# Side-chain substitutions in a minibinder for a Flavobacteriaceae tetratricopeptide repeat protein

The site on this tetratricopeptide repeat protein from Flavobacteriaceae presents two kinds of chemistry. Its N-terminal helix is rich in aliphatic and aromatic side chains, while the neighbouring helices add hydroxyl groups and positive charges. The binder, an 87-residue protein with three helices, has to complement both surfaces at once.

Target sequence: MKNLLLASFIMMTCSIWAQSATGYFDKAMKKAEAGNTKGAIADYTKAISMNSKFVEAYQNRGVAKFKLNDLKGAQADFSKTIELDSMNADAFTGRANVNYKLQNYQGTIEDCTSSLGLNPKDYIAYNLRGLAYNKIGDKKNSCKDFTKAIELGSQSAIKNKATFCK

Starting binder sequence: SEEELIKRVDQLKEESVELFKEIYEELEDDKEAMLFYKLVSEKIAKLMKEVPEDIEPAELIERKLDVLKEAYEEVKEVSAADKAKNN

This is the structural model for those sequences.
Amino acid sequence: MKNLLLASFIMMTCSIWAQSATGYFDKAMKKAEAGNTKGAIADYTKAISMNSKFVEAYQNRGVAKFKLNDLKGAQADFSKTIELDSMNADAFTGRANVNYKLQNYQGTIEDCTSSLGLNPKDYIAYNLRGLAYNKIGDKKNSCKDFTKAIELGSQSAIKNKATFCK
Amino acid sequence: SEEELIKRVDQLKEESVELFKEIYEELEDDKEAMLFYKLVSEKIAKLMKEVPEDIEPAELIERKLDVLKEAYEEVKEVSAADKAKNN
């Protein structure tokens, strides 16, 4: 009884608390879909307080903070997402977008490169990296990335290539 | 702040672990343990239907701690009644 049932009791306790974190997370997602971005952030924060390793809550809170132009908060949340799940291409692209708005173009290039290593057909990451290369004056790599984004279906890269690669 | 919220929740989680250990030591056998689990599961499900959707994490944990105490007391009442019938 003692050792096996004690482990079962402890696992039941962990499950009960994990269920609470999921409850706050689901409410946050409903608020985000309804356009209540500030309410969603509050509920993602409650989910994180119940489970400090809740990868999806950090990621979605990062997106919500980015929508509200809380760039430092979004950067921290995407960085935590990557720390907890280093194979998350979307978190790298999310942080790249934040870095671009912060005018950290080298950081943008690095994060887009990491995202493309995980998801090599992501034309959004190619287009964003092309924009960052243009900002640092690397026209060759900028236009190479826009061309690849176009090949993968990016409509915005068509305009960007026409504008910046003449 | 988020840090204060996490700290308060972590403190309450530690209290719940100690409460579980105390209850586990006071349960006499597998029959009491299984009844305790059953009662906790039922009472938590009922609680989650009754609490406000915007309940704060610390308050929710406190309400769940009360459920654990209630379930334990009910286990001991059932066990005492069973022993009285067999005397």
């Amino acid at each position: 009884m003692k050792n096996l049932l004690l482990a079962s009791f402890i696992m039941m306790t962990c499950s009960i608390w994990a269920q609470s974190a999921t409850g706050y997370f689901d409410k946050a997602m409903k608020k985000a879909e309804a356009g209540n971005t500030k309410g969603a952030i509050a509920d993602y924060t409650k989910a994180i307080s119940m489970n400090s390793k809740f990868v999806e809550a950090y990621q979605n809170r990062g997106v919500a903070k980015f929508k509200l132009n809380d760039l430092k908060g979004a950067q921290a949340d995407f960085s935590k997402t990557i720390e907890l799940d280093s194979m998350n291409a979307d978190a790298f692209t999310g942080r790249a977008n934040v870095n671009y708005k912060l005018q950290n173009y080298q950081g943008t290039i690095e994060d887009c490169t990491s995202s493309l290593g995980l998801n090599p057909k992501d034309y959004i990451a190619y287009n964003l990296r092309g924009l960052a290369y243009n900002k640092i004056g690397d026209k060759k790599n900028s236009c190479k990335d826009f061309t690849k984004a176009i090949e993968l279906g990016s409509q915005s890269a068509i305009k960007n290539k026409a504008t910046f690669c003449k | 702040s988020e840090e204060e919220l996490i700290k308060r929740v972590d403190q309450l989680k530690e209290e719940s672990v100690e409460l579980f250990k105390e209850i586990y030591e006071e349960l006499e056998d597998d029959k009491e343990a299984m009844l305790f689990y059953k009662l906790v599961s039922e009472k938590i499900a009922k609680l989650m239907k009754e609490v406000p959707e915007d309940i704060e994490p610390a308050e929710l944990i406190e309400r769940k701690l009360d459920v654990l105490k209630e379930a334990y007391e009910e286990v001991k009442e059932v066990s005492a009644a069973d022993k009285a019938k067999n005397n």

All structures and outcomes here come from a structural model, so they are plausible predictions that remain untested by experiment. Each mutant is made from the best design so far and compared with it.

## Ala33 to Pro

Ala33, in the binder's second helix, has no consistent contact with the target. With proline there, predicted binding is essentially unchanged, and the starting design stays. The ring only grazes target Phe9, probably too lightly to matter.

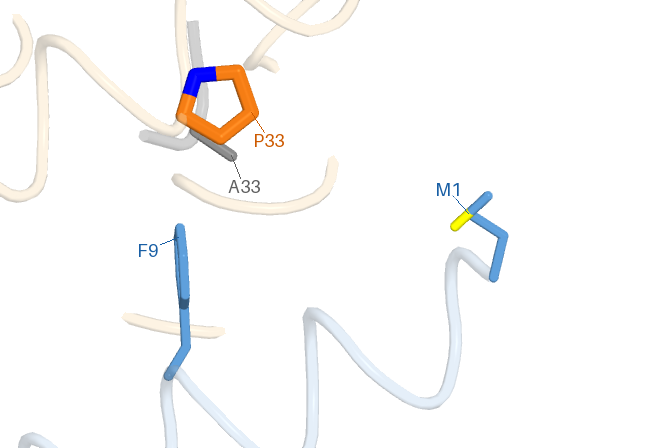
Ala33 to Pro near target Met1 and Phe9, with the old side chain gray, the new one orange and target residues blue. Only one of the repeated predictions is pictured each time, with dashes for its possible hydrogen bonds; the description keeps to bonds found in a majority of the models.

## Pro57 to Trp

In the binder's third helix, Pro57 rests against target Tyr24, Lys46 and Met50. The tryptophan mutant is predicted to bind much more weakly, so proline is retained. The mutant cannot be placed reliably on the target, which leaves its contacts unknown. A large indole may simply not fit the space that suits proline.

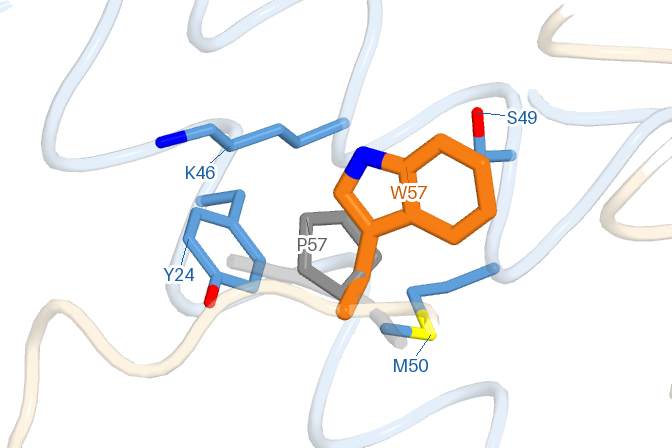
Pro57 to Trp, with target Tyr24, Lys46, Ser49 and Met50.

## Ala33 to Tyr

This mutant puts tyrosine in place of binder Ala33, which makes no steady contact. It is predicted to bind about as tightly as the starting design and is not kept. Although the ring reaches target Leu5 and Phe9, the similar outcomes for proline and tyrosine suggest a tolerant, peripheral position.

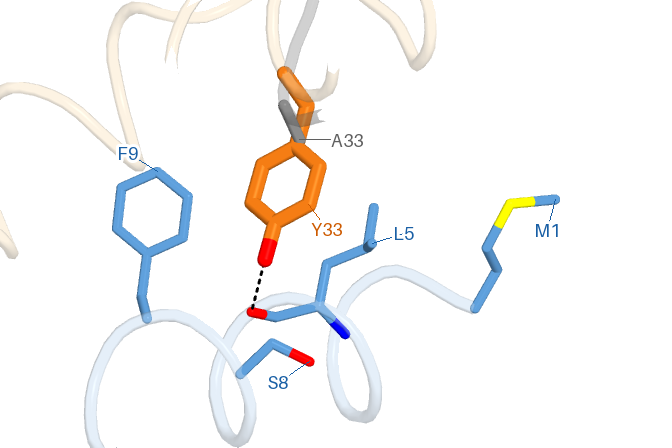
Ala33 to Tyr, with target Met1, Leu5, Ser8 and Phe9.

## Asp30 to Phe

Asp30 of the binder's second helix lies against target Met1 and Leu5. Phenylalanine makes no appreciable difference to predicted binding, and aspartate stays. The new ring only brushes Met1, while binder Tyr37 gains a hydrogen bond to the target Leu5 backbone and contact with target Phe9. These changes may offset one another.

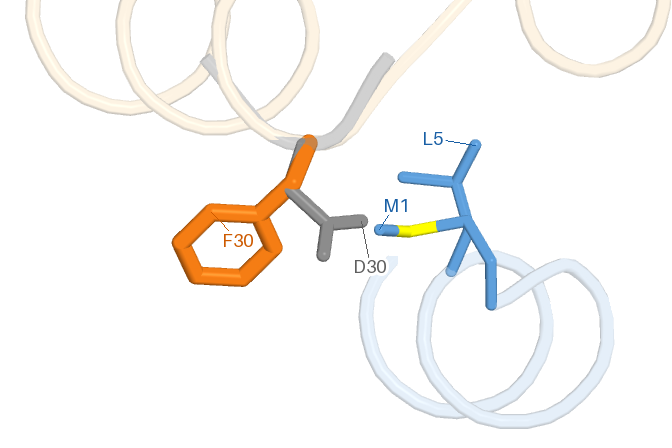
Asp30 to Phe, with target Met1 and Leu5.

## Tyr37 to Phe

Binder Tyr37, also in the second helix, touches target Met12. Removing its hydroxyl leaves predicted affinity about the same, so tyrosine remains. Phenylalanine contacts target Leu5, Ser8 and Phe9 as well as Met12, and the contacts do not explain why this wider reach brings no benefit.

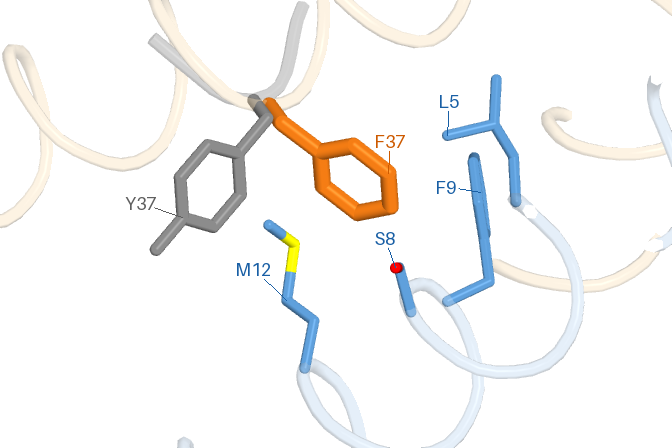
Tyr37 to Phe, with target Leu5, Ser8, Phe9 and Met12.

## Leu5 to Lys

The binder's own Leu5, in its first helix, sits against target Ser49. The lysine mutant is predicted to bind about equally well and is set aside. Lysine hardly reaches Ser49. Binder Ile6 moves from target Ser49 to Ser52, binder Pro57 picks up Ser49, and binder Leu60 leaves target Tyr24. Contacts appear to be redistributed without net gain.

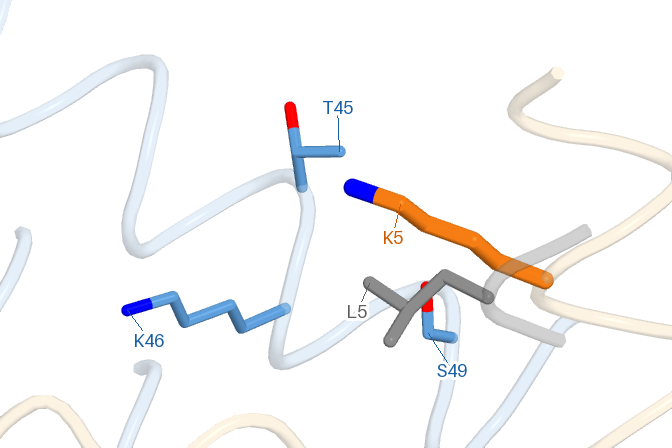
Leu5 to Lys, with target Thr45, Lys46 and Ser49.

## Tyr24 to Leu

Tyr24 in the binder's first helix contacts target Lys2, Leu5, Leu6 and Phe9. With leucine in its place, the mutant is predicted to bind more tightly and becomes the best design so far.

Leu24 stays against target Lys2 and Leu5, and its backbone forms a hydrogen bond with Lys2. Binder Val17 now meets target Ile10, and binder Phe20 exchanges target Thr13 for Leu5 and Leu6. Binder Val9 and Ser16 draw back from target Met50 and Trp17, respectively. The smaller side chain probably lets the helix settle differently along the target's nonpolar face.

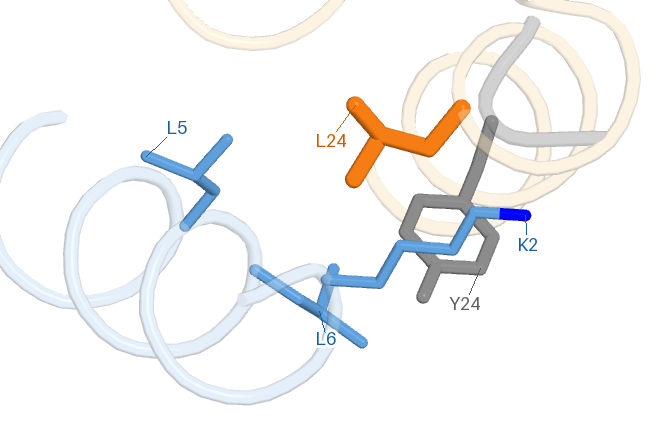
Tyr24 to Leu, with the old binder overlaid on the new pose beside target Lys2, Leu5 and Leu6.

## Lys13 to His

Binder Lys13, in the first helix, lies along target Trp17 and forms a hydrogen bond with the backbone of target Met50. The histidine mutant is predicted to bind far more weakly and is dropped. Histidine keeps the Trp17 contact but loses the hydrogen bond, probably because it lacks lysine's reach. New contacts from binder Ile6 to target Ile48 and Ser52 apparently do not compensate.

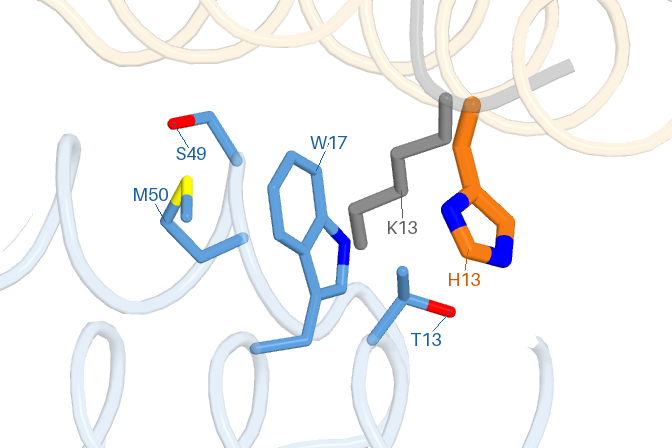
Lys13 to His, with target Thr13, Trp17, Ser49 and Met50.

## Leu68 to Phe

From the binder's third helix, Leu68 touches target Phe9. Substituting phenylalanine gives a design predicted to bind more weakly, so leucine stays. The ring adds target Thr13, binder Val9 regains target Met50, and binder Tyr37 and Val40 meet target Met12. However, binder Val17, Phe20 and Met34 lose target Ile10, Leu5 and Met1, respectively. The extra bulk may displace the target's N-terminal helix from a better fit.

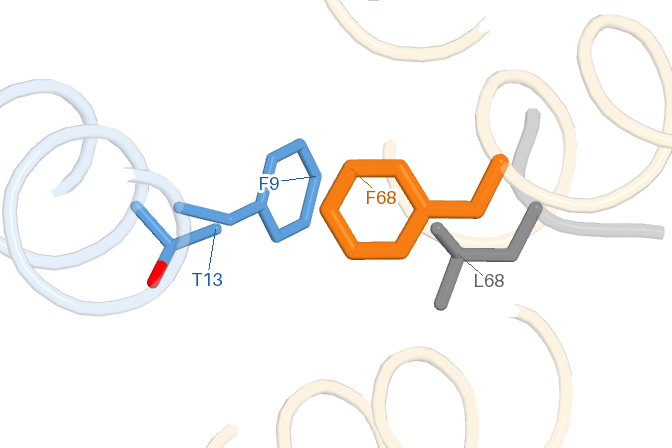
Leu68 to Phe, with target Phe9 and Thr13.

## Ile61 to Trp

Ile61, in the binder's third helix, contacts target Met50 in the best design so far. With tryptophan, the binder is predicted to bind much more weakly, and isoleucine is retained. The indole touches target Thr13, Trp17 and Met50, while binder Ile6 gains target Ser52 and binder Leu5 loses target Ser49. Crowding is possible, but these contacts do not account for so large a loss.

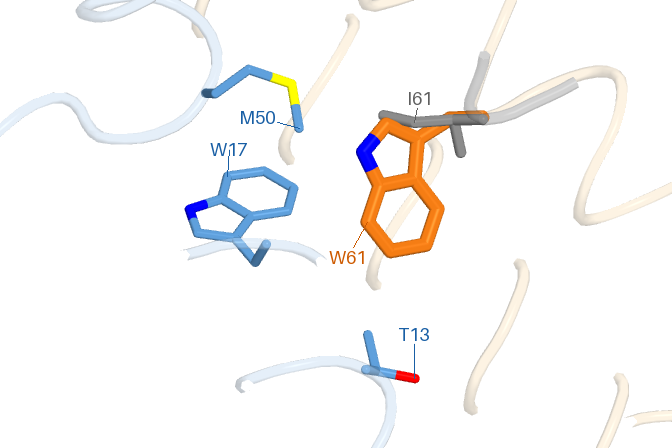
Ile61 to Trp, with target Thr13, Trp17 and Met50.

## Phe20 to Ile

Phe20 in the binder's first helix spans target Leu5, Leu6 and Phe9. The isoleucine mutant is predicted to bind more weakly and is not carried forward. Ile20 retains only Phe9. Binder Leu24 also loses its packing against target Lys2 and Leu5, and binder Met34 leaves target Met1, although binder Phe36 and Lys64 gain target Phe9 and Ile16, respectively. The broad ring probably helps hold the start of the target helix in place.

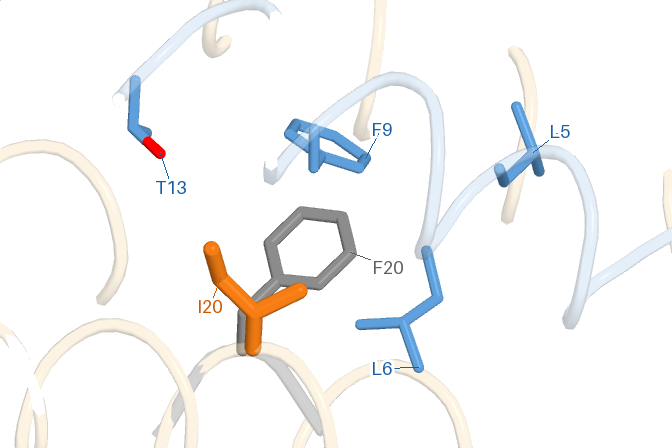
Phe20 to Ile, with target Leu5, Leu6, Phe9 and Thr13.

## Ser16 to Leu

Ser16, in the binder's first helix, makes only glancing contact with target Phe9 and Trp17. Leucine yields a mutant predicted to bind more tightly, and this substitution joins Leu24 in the best design so far. Leu16 nestles against both aromatic rings, and binder Tyr37 gains a hydrogen bond to target Ser8. A nonpolar, helix-favoring side chain likely fills space that serine leaves open.

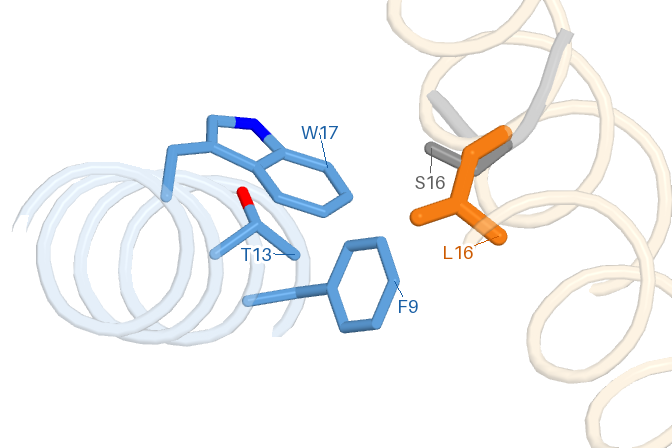
Ser16 to Leu, with target Phe9, Thr13 and Trp17.

## Lys64 to Met

Lys64 of the binder's third helix rests on target Trp17. The methionine mutant is predicted to bind more tightly and takes over as the best design so far. Met64 keeps the Trp17 contact. Elsewhere, binder Glu2 gains a salt bridge to target Lys65, and binder Leu5 gains target Thr45 and Lys46. Binder Leu24 loses contact with target Leu6, and binder Tyr37 loses its bond to target Ser8. Methionine plausibly covers the indole without the cost of partly burying a charge.

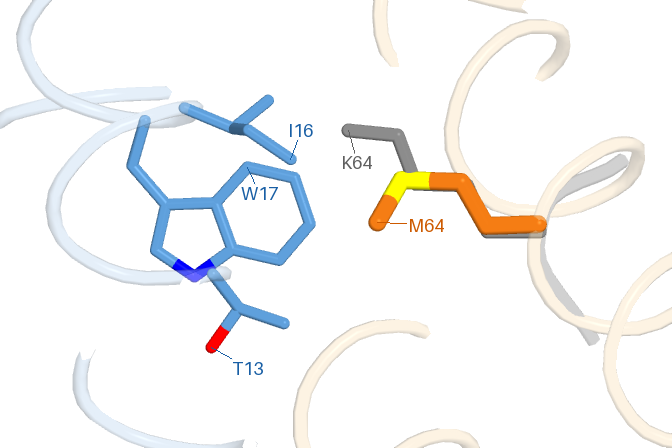
Lys64 to Met, with target Thr13, Ile16 and Trp17.

## Leu5 to Gln

Binder Leu5 now contacts target Thr45, Lys46 and Ser49. Predicted binding holds steady with glutamine, and leucine is kept. Gln5 merely skims Thr45 and Lys46. Together with the lysine mutant, this suggests that close packing from this position onto the polar patch contributes little.

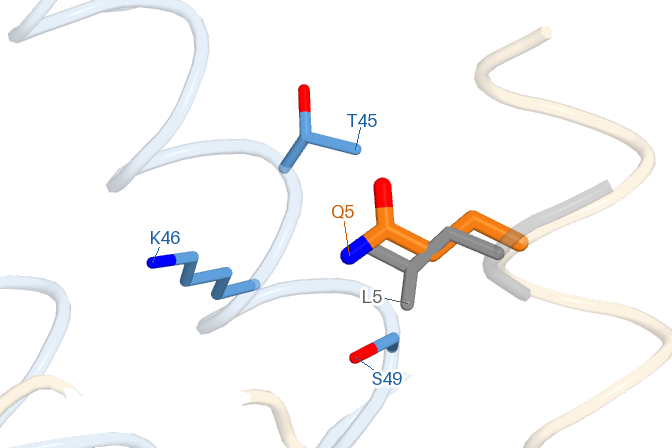
Leu5 to Gln, with target Thr45, Lys46 and Ser49.

## Met64 to Phe

Phenylalanine here replaces binder Met64, which lies against target Trp17. The two designs are predicted to bind similarly, so methionine remains. The ring touches target Thr13, Ile16 and Trp17, binder Leu60 gains Trp17, and binder Tyr37 recovers its hydrogen bond to target Ser8. Being uncharged and nonpolar seems to matter more at this position than added size.

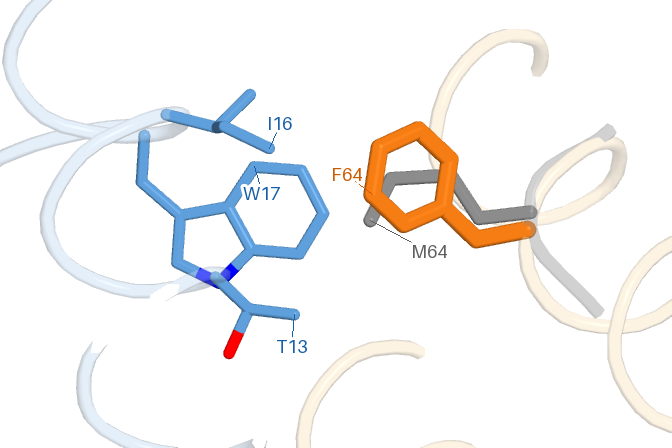
Met64 to Phe, with target Thr13, Ile16 and Trp17.

## Val40 to Phe

Val40, in the binder's second helix, touches target Phe9. The phenylalanine mutant shows no clear change in predicted binding and is not adopted. Phe40 still contacts only Phe9. Binder Tyr37 gains hydrogen bonds to target Ser8 and the Phe9 backbone, and binder Met64 reaches target Ile16, but binder Leu68 loses Phe9. The larger ring may just trade one arrangement for an equivalent one.

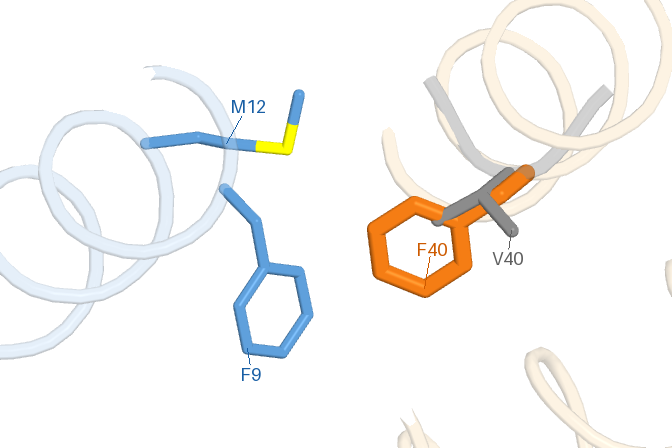
Val40 to Phe, with target Phe9 and Met12.

## Tyr24 to Leu, Ser16 to Leu and Lys64 to Met together

The best design in the series carries these three substitutions. It is predicted to bind much more tightly than the starting design, and its interface is modelled with confidence.

Final binder sequence: SEEELIKRVDQLKEELVELFKEILEELEDDKEAMLFYKLVSEKIAKLMKEVPEDIEPAELIERMLDVLKEAYEEVKEVSAADKAKNN

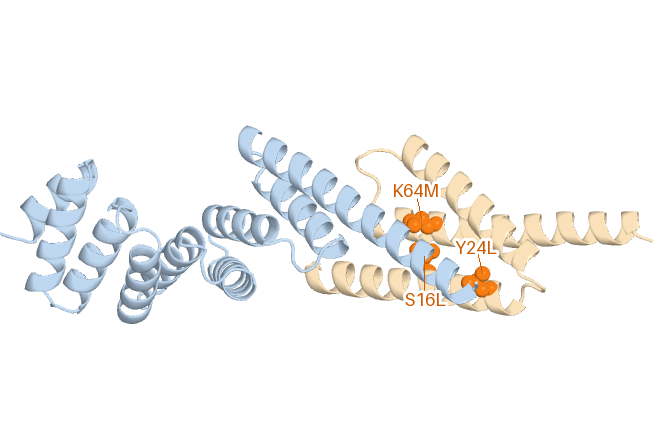
The whole final complex, with the target pale blue, the binder pale orange and the side chains that differ from the start as orange spheres.

## What this target wants from a binder

Along the target's N-terminal helix, the predictions favor nonpolar side chains matched to the available space. Binder Leu24 and the aromatic Phe20 cover the stretch from target Lys2 to Phe9, and binder Leu16 bridges target Phe9 and Trp17. At binder position 64, an uncharged methionine or phenylalanine suits Trp17.

Near target Met50, the predictions favor a compact proline at binder position 57 and a lysine at position 13, long enough to reach the target backbone. Binder Glu2 forms salt bridges with target Arg61 and Lys65, as does binder Glu56 with target Lys46, although no mutant tests these glutamates. Binder positions 5, 30, 33, 37 and 40 tolerate the substitutions tried.

The predictions argue most strongly against tryptophan at binder position 57 or 61 and histidine at 13, and also against phenylalanine at 68 and isoleucine at 20. Overall, they favor a close nonpolar fit around target Phe9 and Trp17 over added bulk, even when the bulkier side chain touches more of the target.